# Nanobody mutants against a spectrin beta chain

Target, spectrin beta chain from Rhabditida: MMRRWEDRWEYLQLTRSMRLGDTSDLFRFMIMVRDLLLWMNEVKREMTSQERPKDVSGVELLMNNHQSLKAEIDAREENFNACISLGRDLLNRKHYASSEIEKKLIKLTTERAEMMRRWEDRWEYLQLSEFLIIRNFERTTSQLTEWQ

Starting nanobody, numbered sequentially along the chain: DVQLVESGGGLVNPGGSLRLSCAASGRTFSEHAYGWFRQAPGKEREFVVAILRGGSTMDAVSLEGRFTISRDNAKNTVYLQINSLRPEDTAVYYCASGSFFQNVRRLILGGADYWGQGTLVTVSS

Co-folded model of the target and the binder:
Amino acid sequence: MMRRWEDRWEYLQLTRSMRLGDTSDLFRFMIMVRDLLLWMNEVKREMTSQERPKDVSGVELLMNNHQSLKAEIDAREENFNACISLGRDLLNRKHYASSEIEKKLIKLTTERAEMMRRWEDRWEYLQLSEFLIIRNFERTTSQLTEWQ
Amino acid sequence: DVQLVESGGGLVNPGGSLRLSCAASGRTFSEHAYGWFRQAPGKEREFVVAILRGGSTMDAVSLEGRFTISRDNAKNTVYLQINSLRPEDTAVYYCASGSFFQNVRRLILGGADYWGQGTLVTVSS
Repeated sequence: MMRRWEDRWEYLQLTRSMRLGDTSDLFRFMIMVRDLLLWMNEVKREMTSQERPKDVSGVELLMNNHQSLKAEIDAREENFNACISLGRDLLNRKHYASSEIEKKLIKLTTERAEMMRRWEDRWEYLQLSEFLIIRNFERTTSQLTEWQ
Repeated sequence: DVQLVESGGGLVNPGGSLRLSCAASGRTFSEHAYGWFRQAPGKEREFVVAILRGGSTMDAVSLEGRFTISRDNAKNTVYLQINSLRPEDTAVYYCASGSFFQNVRRLILGGADYWGQGTLVTVSS
């Protein structure tokens, strides 16, 4: 029966310890989100090149760098999963900052999807650039028109 | 299920400029790549320029950058700006669309999923 003063004090200490853990987990979540968002912004900036490669060597270098960027993105998958899991766990605990946590989760997943879309779009551009350079499309060879 | 309608063709003087428009209808304009092709009298249709889903552009190297493609997602319209027009640019210009990664390569090779009816550009000699 939880009517003794000693039992009440133990309950209060447990409650305080749970609140400190929730606050610590919130700070950890917010730091993880910030770091991932900053990193994703750098990745997006790297993919904003406007210059068209002029030869096969140039486009192959860009393609190699782009594949290295993909490997970096893939290496971060566990970081994303850990961050999302912590945020969802905090929501399940009815954390006092649940509205803010939900906004950060939406932003994190939205920015990740956009980053991946930009990676895919640039990869396609680089592959087609190599194709055009190799095929010398300005000559309009019979093979290209007959494919139609 | 994209419908493409070109406009803006006509007679122009050598050295002049012309802007062609391609009005696109369909579900998601922004999810498609678009290209311009041309067919001169007695010649086979050839690739001119394309704009990819992400906004990157590609053109035939022999055209020396005189052809610029752009898109306006608010108006569902693709444009072709032709500068420094020459008599050899006389052709019917076609707008074409491909919707995805492999379809964009097919687009450049002339295997587009959707084609407009074309607009005639004549450059007087």

All structures here are modeled, so read every effect on binding as a prediction, not a measurement.

## Mutant 1

Is the binder's Leu52Arg + Leu109Asp predicted to reduce its hold on the target?

Result: Yes, the predicted hold is reduced. These changes put charges in place of hydrophobic side chains in CDR2 and CDR3. Neither design docks convincingly, so contacts cannot explain the loss. The starting nanobody remains the reference, the best design so far.

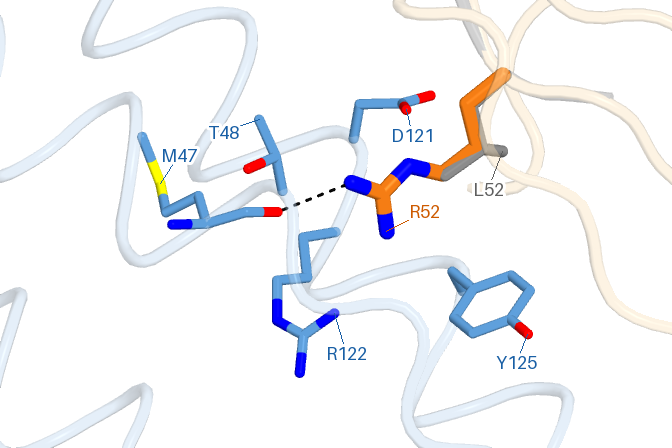
Leu52Arg near target Asp121, Arg122 and Tyr125, with the old binder overlaid on the new pose (old side chain gray, new orange, target blue). Only one of the repeated predictions is pictured each time, with dashes for its possible hydrogen bonds; a bond that most other predictions lack is treated as absent in the text.

## Mutant 2

Would Arg53Lys + Thr57Ser leave the binder binding any differently from the reference?

Result: Yes, more weakly in the model. Both CDR2 changes are conservative, keeping a positive charge and a hydroxyl. The pose is too uncertain to suggest a cause, and neither is kept.

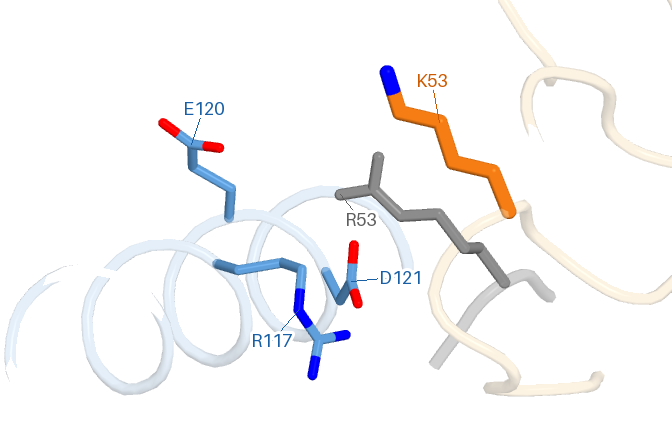
Arg53Lys with target Arg117, Glu120 and Asp121.

## Mutant 3

Would swapping the reference for Ser30Tyr + Arg53Tyr improve our hit?

Result: No, it is a predicted setback. CDR1 and CDR2 each gain an aromatic ring, and CDR2 loses a charge, but no reliable pose emerges to interpret. The reference stands.

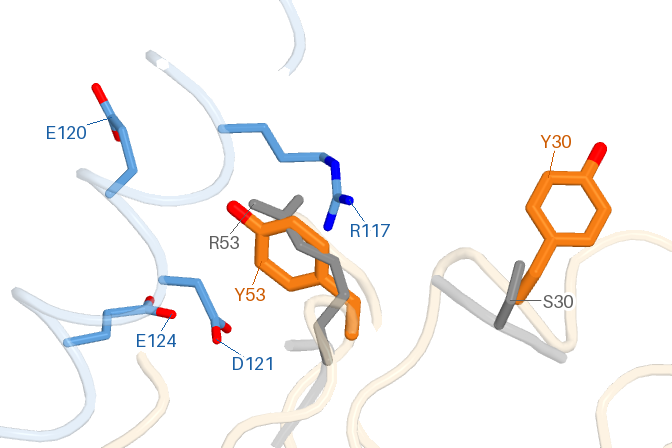
Ser30Tyr and Arg53Tyr with target Arg117, Glu120, Asp121 and Glu124.

## Mutant 4

Does Gly54Gln + Asp59Lys strengthen binding?

Result: No, computed binding gets weaker. CDR2 loses a flexible glycine and has one charge reversed. With the placement still unresolved, the cause is unknown, and both changes are dropped.

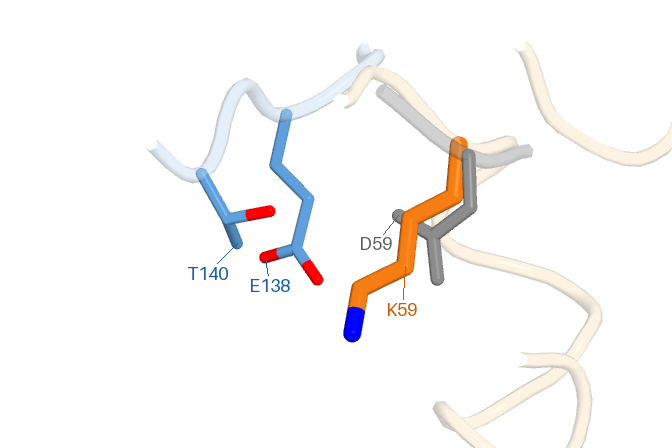
Asp59Lys with target Glu138 and Thr140, the old binder overlaid on the new pose.

## Mutant 5

How should Ser56Met + Thr57Trp be ranked for binding?

Result: Above the reference, by prediction. A credible pose now appears. In CDR2, Met56 lies against target Gln50, Arg122 and Tyr125, while Trp57 makes a backbone hydrogen bond with target Gln50. Larger, more hydrophobic side chains may give the loop an anchor, though neither change can be credited alone. Both carry forward.

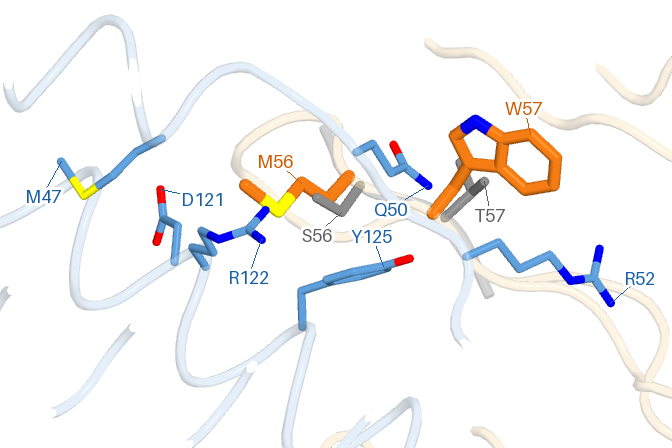
Ser56Met and Thr57Trp with target Gln50, Arg52, Arg122 and Tyr125.

## Mutant 6

Is Met58Val + Ile108Leu worth synthesizing if the goal is tighter binding?

Result: Yes, likely worth it, as binding is predicted to improve. In CDR2, Val58 keeps methionine's contacts with target Tyr125 and Leu132 but gives up Leu128. In CDR3, Leu108 reaches both target leucines, where isoleucine met only Leu132. Binder Trp57 also gains a backbone hydrogen bond with target Arg52. The pair may fit this hydrophobic patch better, and the mutant becomes the reference.

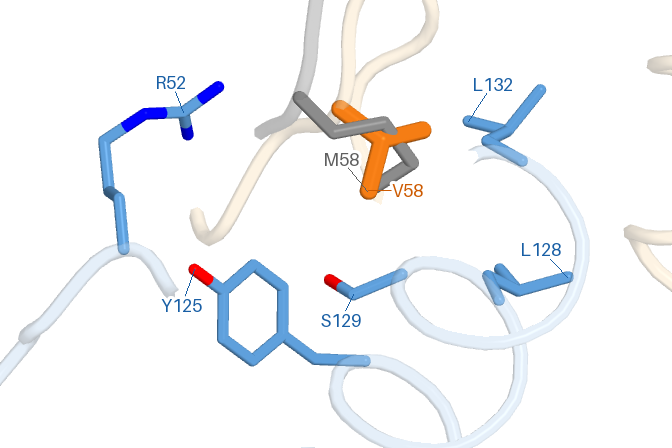
Met58Val with target Tyr125, Leu128, Ser129 and Leu132.

## Mutant 7

Does Arg53Lys + Gly54Asp reduce the binder's hold?

Result: Yes, the predicted hold is greatly reduced. Binder Arg53 formed salt bridges with target Glu120 and Asp121. Lysine loses both yet stays near the positive target Arg117. Asp54 puts a negative charge beside target Asp121, which glycine only grazed. Lost attraction and added repulsion plausibly combine, and the reference is unchanged.

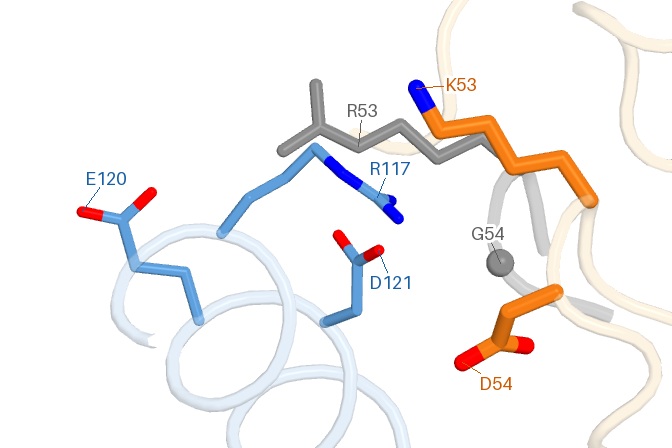
Arg53Lys and Gly54Asp with target Arg117, Glu120 and Asp121.

## Mutant 8

Would Arg53Tyr + Arg105Asn bind any differently from the reference?

Result: Yes, it is expected to bind more weakly. Neutral Tyr53 cannot form salt bridges and only brushes target Arg117 and Asp121. In CDR3, Arg105 rested on target Phe131, which the shorter asparagine hardly reaches. Either loss could matter, and neither change is kept.

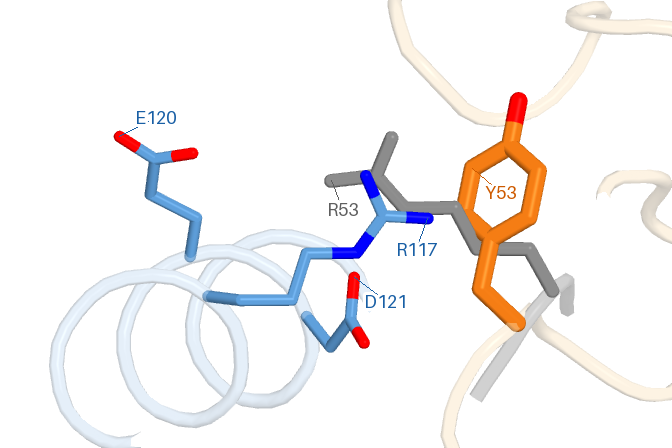
Arg53Tyr with target Arg117, Glu120 and Asp121.

## Mutant 9

Would moving to Arg53His + Trp57Met improve our hit?

Result: No, the model shows a setback. His53 makes no lasting contact with the target. Met57 loses tryptophan's packing and backbone hydrogen bond with target Arg52 and just skims target Tyr125. CDR2 seems to loosen at two points, and the reference stays.

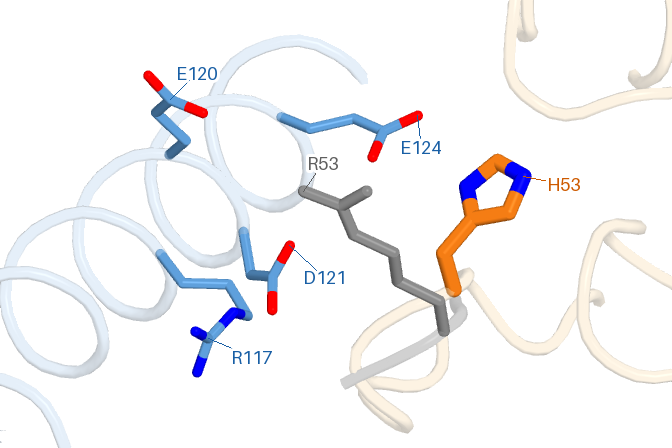
Arg53His with target Arg117, Glu120, Asp121 and Glu124.

## Mutant 10

Does Gly54Ser + Ser99Gly strengthen binding?

Result: Yes, it strengthens predicted binding. Small, uncharged Ser54 settles against target Asp121, which glycine scarcely met, while CDR3 position 99 has no stable contact before or after. Binder Leu109 picks up target Arg135. Binder Arg53 loses its salt bridge to Asp121, so that bridge appears dispensable. Both changes join the reference.

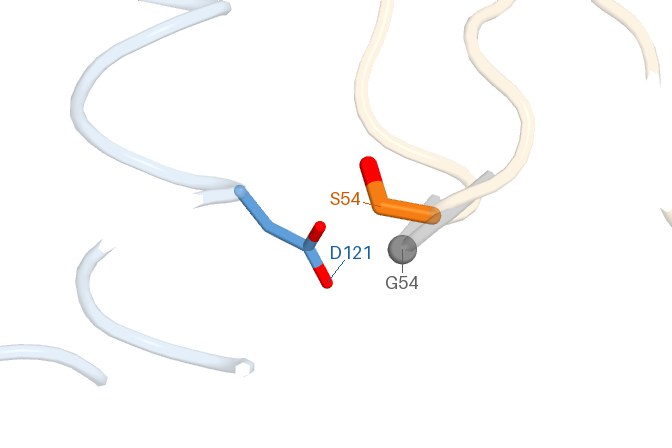
Gly54Ser with target Asp121.

## Mutant 11

Where should Gly98Ile + Phe100Pro rank for binding?

Result: Above the reference in predicted binding. Neither CDR3 position holds a contact with the target before or after, so contacts do not explain the gain. Removing a glycine and adding a proline might stiffen the loop in a useful shape. Both carry forward.

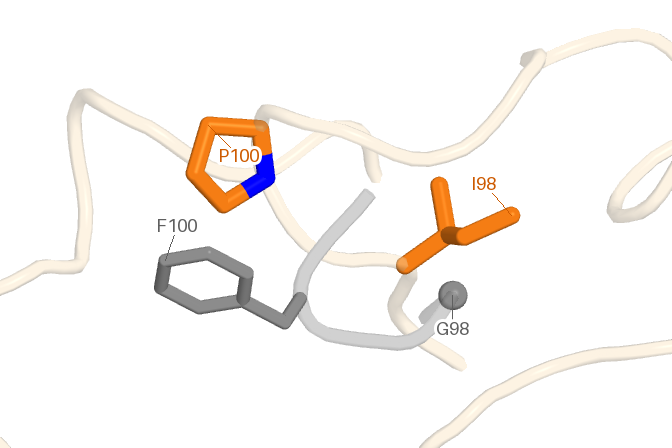
Gly98Ile and Phe100Pro, with no target residue close enough to draw.

## Mutant 12

Is Ser54Gly + Val58Met worth making for tighter binding?

Result: No, it is predicted to bind worse. Going back to glycine leaves little contact with target Asp121. In the reference, Val58 meets target Tyr125, Leu128, Ser129 and Leu132, and methionine misses Ser129. Binder Met56 also loses target Asp121, and framework Val61 loses target Ile133, suggesting a looser fit. Neither reversion is kept.

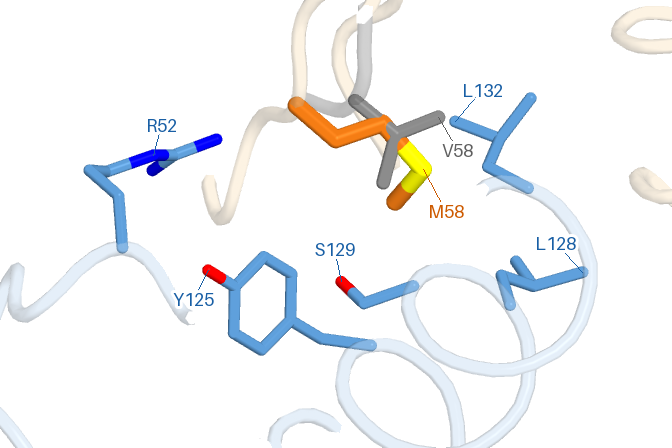
Val58Met with target Tyr125, Leu128, Ser129 and Leu132.

## Mutant 13

Does Ser54Pro + Met56Tyr reduce the hold on the target?

Result: Yes, the modeled hold drops sharply. Pro54 loses serine's contact with target Asp121, while Tyr56 meets the same target residues as methionine: Asp121, Arg122 and Tyr125. That modest difference hardly explains so large a drop. Proline may distort CDR2, or the rigid ring may fit poorly. The reference stands.

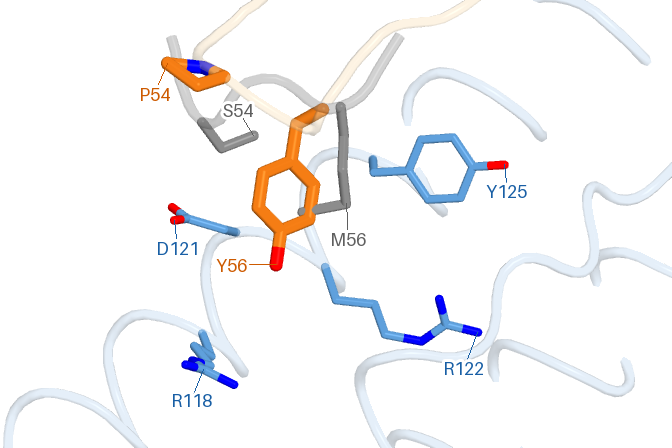
Ser54Pro and Met56Tyr with target Asp121, Arg122 and Tyr125.

## Mutant 14

Would Val104Tyr + Leu108Tyr change how the binder binds?

Result: Yes, it is predicted to bind far more weakly. Both original CDR3 side chains touched target Leu128, and neither tyrosine does. Tyr104 meets target Glu124 instead, while Tyr108 keeps target Phe131 and Leu132 and hydrogen-bonds to Arg135. Binder Leu52 also loses target Glu124 and Leu128. The bulky rings probably disrupt hydrophobic packing by more than a hydrogen bond repays. Both are dropped.

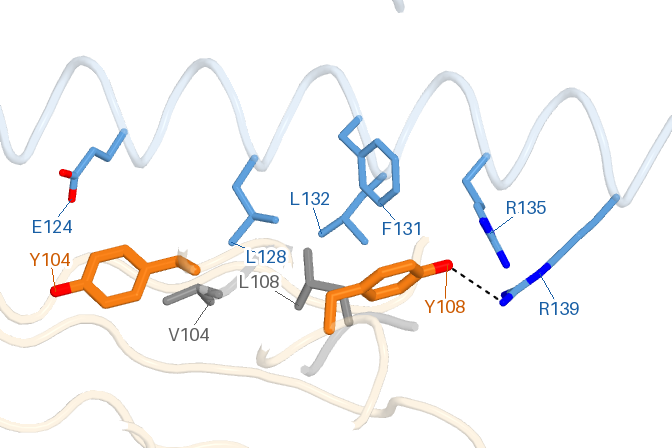
Val104Tyr and Leu108Tyr with target Glu124, Leu128, Phe131, Leu132 and Arg135.

## Mutant 15

Would replacing the reference with Leu52Val + Arg105Lys improve our hit?

Result: No, it is a large predicted setback. Binder Leu52 nestled against target Glu124, Tyr125 and Leu128, whereas valine makes only glancing contact with Glu124 and Leu128. Lys105 still meets target Phe131, but binder Asp59 loses its salt bridge with target Arg52. Valine may be too short, though lysine could contribute. The reference stays.

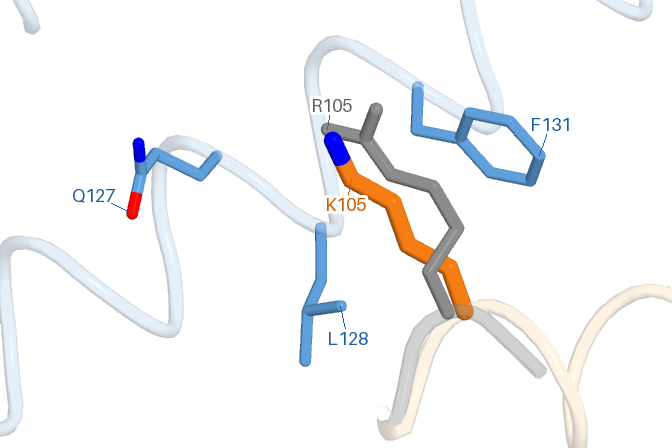
Arg105Lys with target Gln127, Leu128 and Phe131.

## Mutant 16

Does Leu52Val + Ser54Gly strengthen binding?

Result: No, predicted binding gets weaker. Val52 retains only target Tyr125, and Gly54 is left at the edge of target Asp121. Binder Met56 loses target Asp121 and Arg122, and framework Phe47 loses target Leu132. Binder Arg53 regains its salt bridge to Asp121, apparently too little to offset the thinner packing. Neither change is kept.

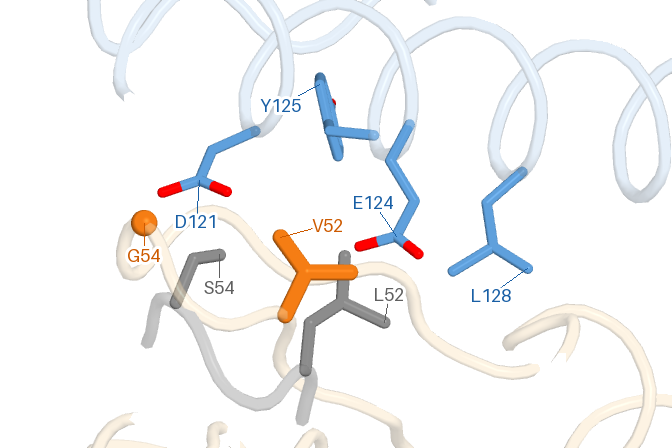
Leu52Val and Ser54Gly with target Asp121, Glu124, Tyr125 and Leu128.

## Mutant 17

How should Leu52Val + Leu108Ile be ranked for binding?

Result: Far below the reference, by prediction. Val52 again only skims target Glu124 and Leu128. Ile108 keeps target Phe131 and Leu132 but loses Leu128. Both side chains branch closer to the backbone than leucine, which may leave target Leu128 poorly covered. The reference stands.

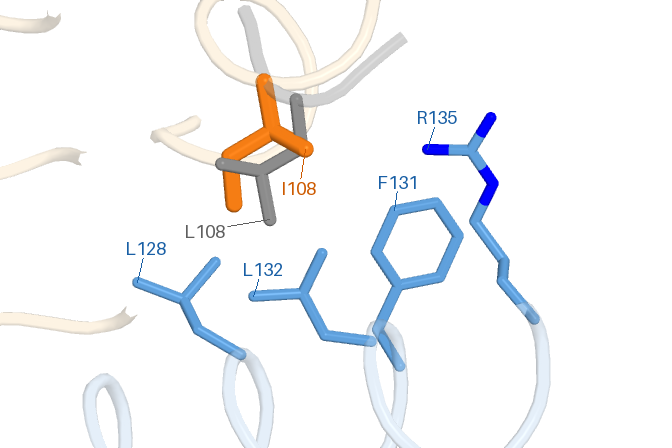
Leu108Ile with target Leu128, Phe131, Leu132 and Arg135.

## The overall best

Mutant 11 is predicted to bind far better than the starting nanobody, with moderate confidence in its interface. It carries Gly54Ser + Ser56Met + Thr57Trp + Met58Val + Gly98Ile + Ser99Gly + Phe100Pro + Ile108Leu.

Its sequence: DVQLVESGGGLVNPGGSLRLSCAASGRTFSEHAYGWFRQAPGKEREFVVAILRSGMWVDAVSLEGRFTISRDNAKNTVYLQINSLRPEDTAVYYCASIGPFQNVRRLLLGGADYWGQGTLVTVSS

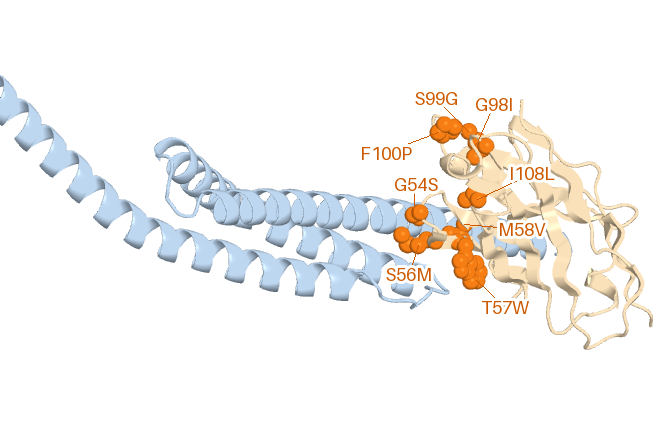
The final complex, with the target pale blue, the binder pale orange and side chains that differ from the start as orange spheres.

## What this target wants

The predictions favor close hydrophobic packing around target Tyr125, Leu128, Phe131 and Leu132. On the binder, that means leucine at 52 and 108 and compact valine at 58 and 104, supported by Phe47, Val61, Leu109 and the long side chain of Arg105.

Around that core, they favor a small, neutral serine at binder position 54 against target Asp121, and flexible Met56 across target Asp121, Arg122 and Tyr125. Binder Trp57 and Asp59 hold target Arg52 through packing, a backbone hydrogen bond and a salt bridge. Ile98, Gly99 and Pro100 may help indirectly. Arg53 is not among the final contacts, yet every mutant replacing it fares worse.

The predictions argue against shortening binder Leu52, placing an acid or proline at 54, and putting tyrosines at 104 and 108. Because every mutant pairs two changes, each single-position preference remains an inference.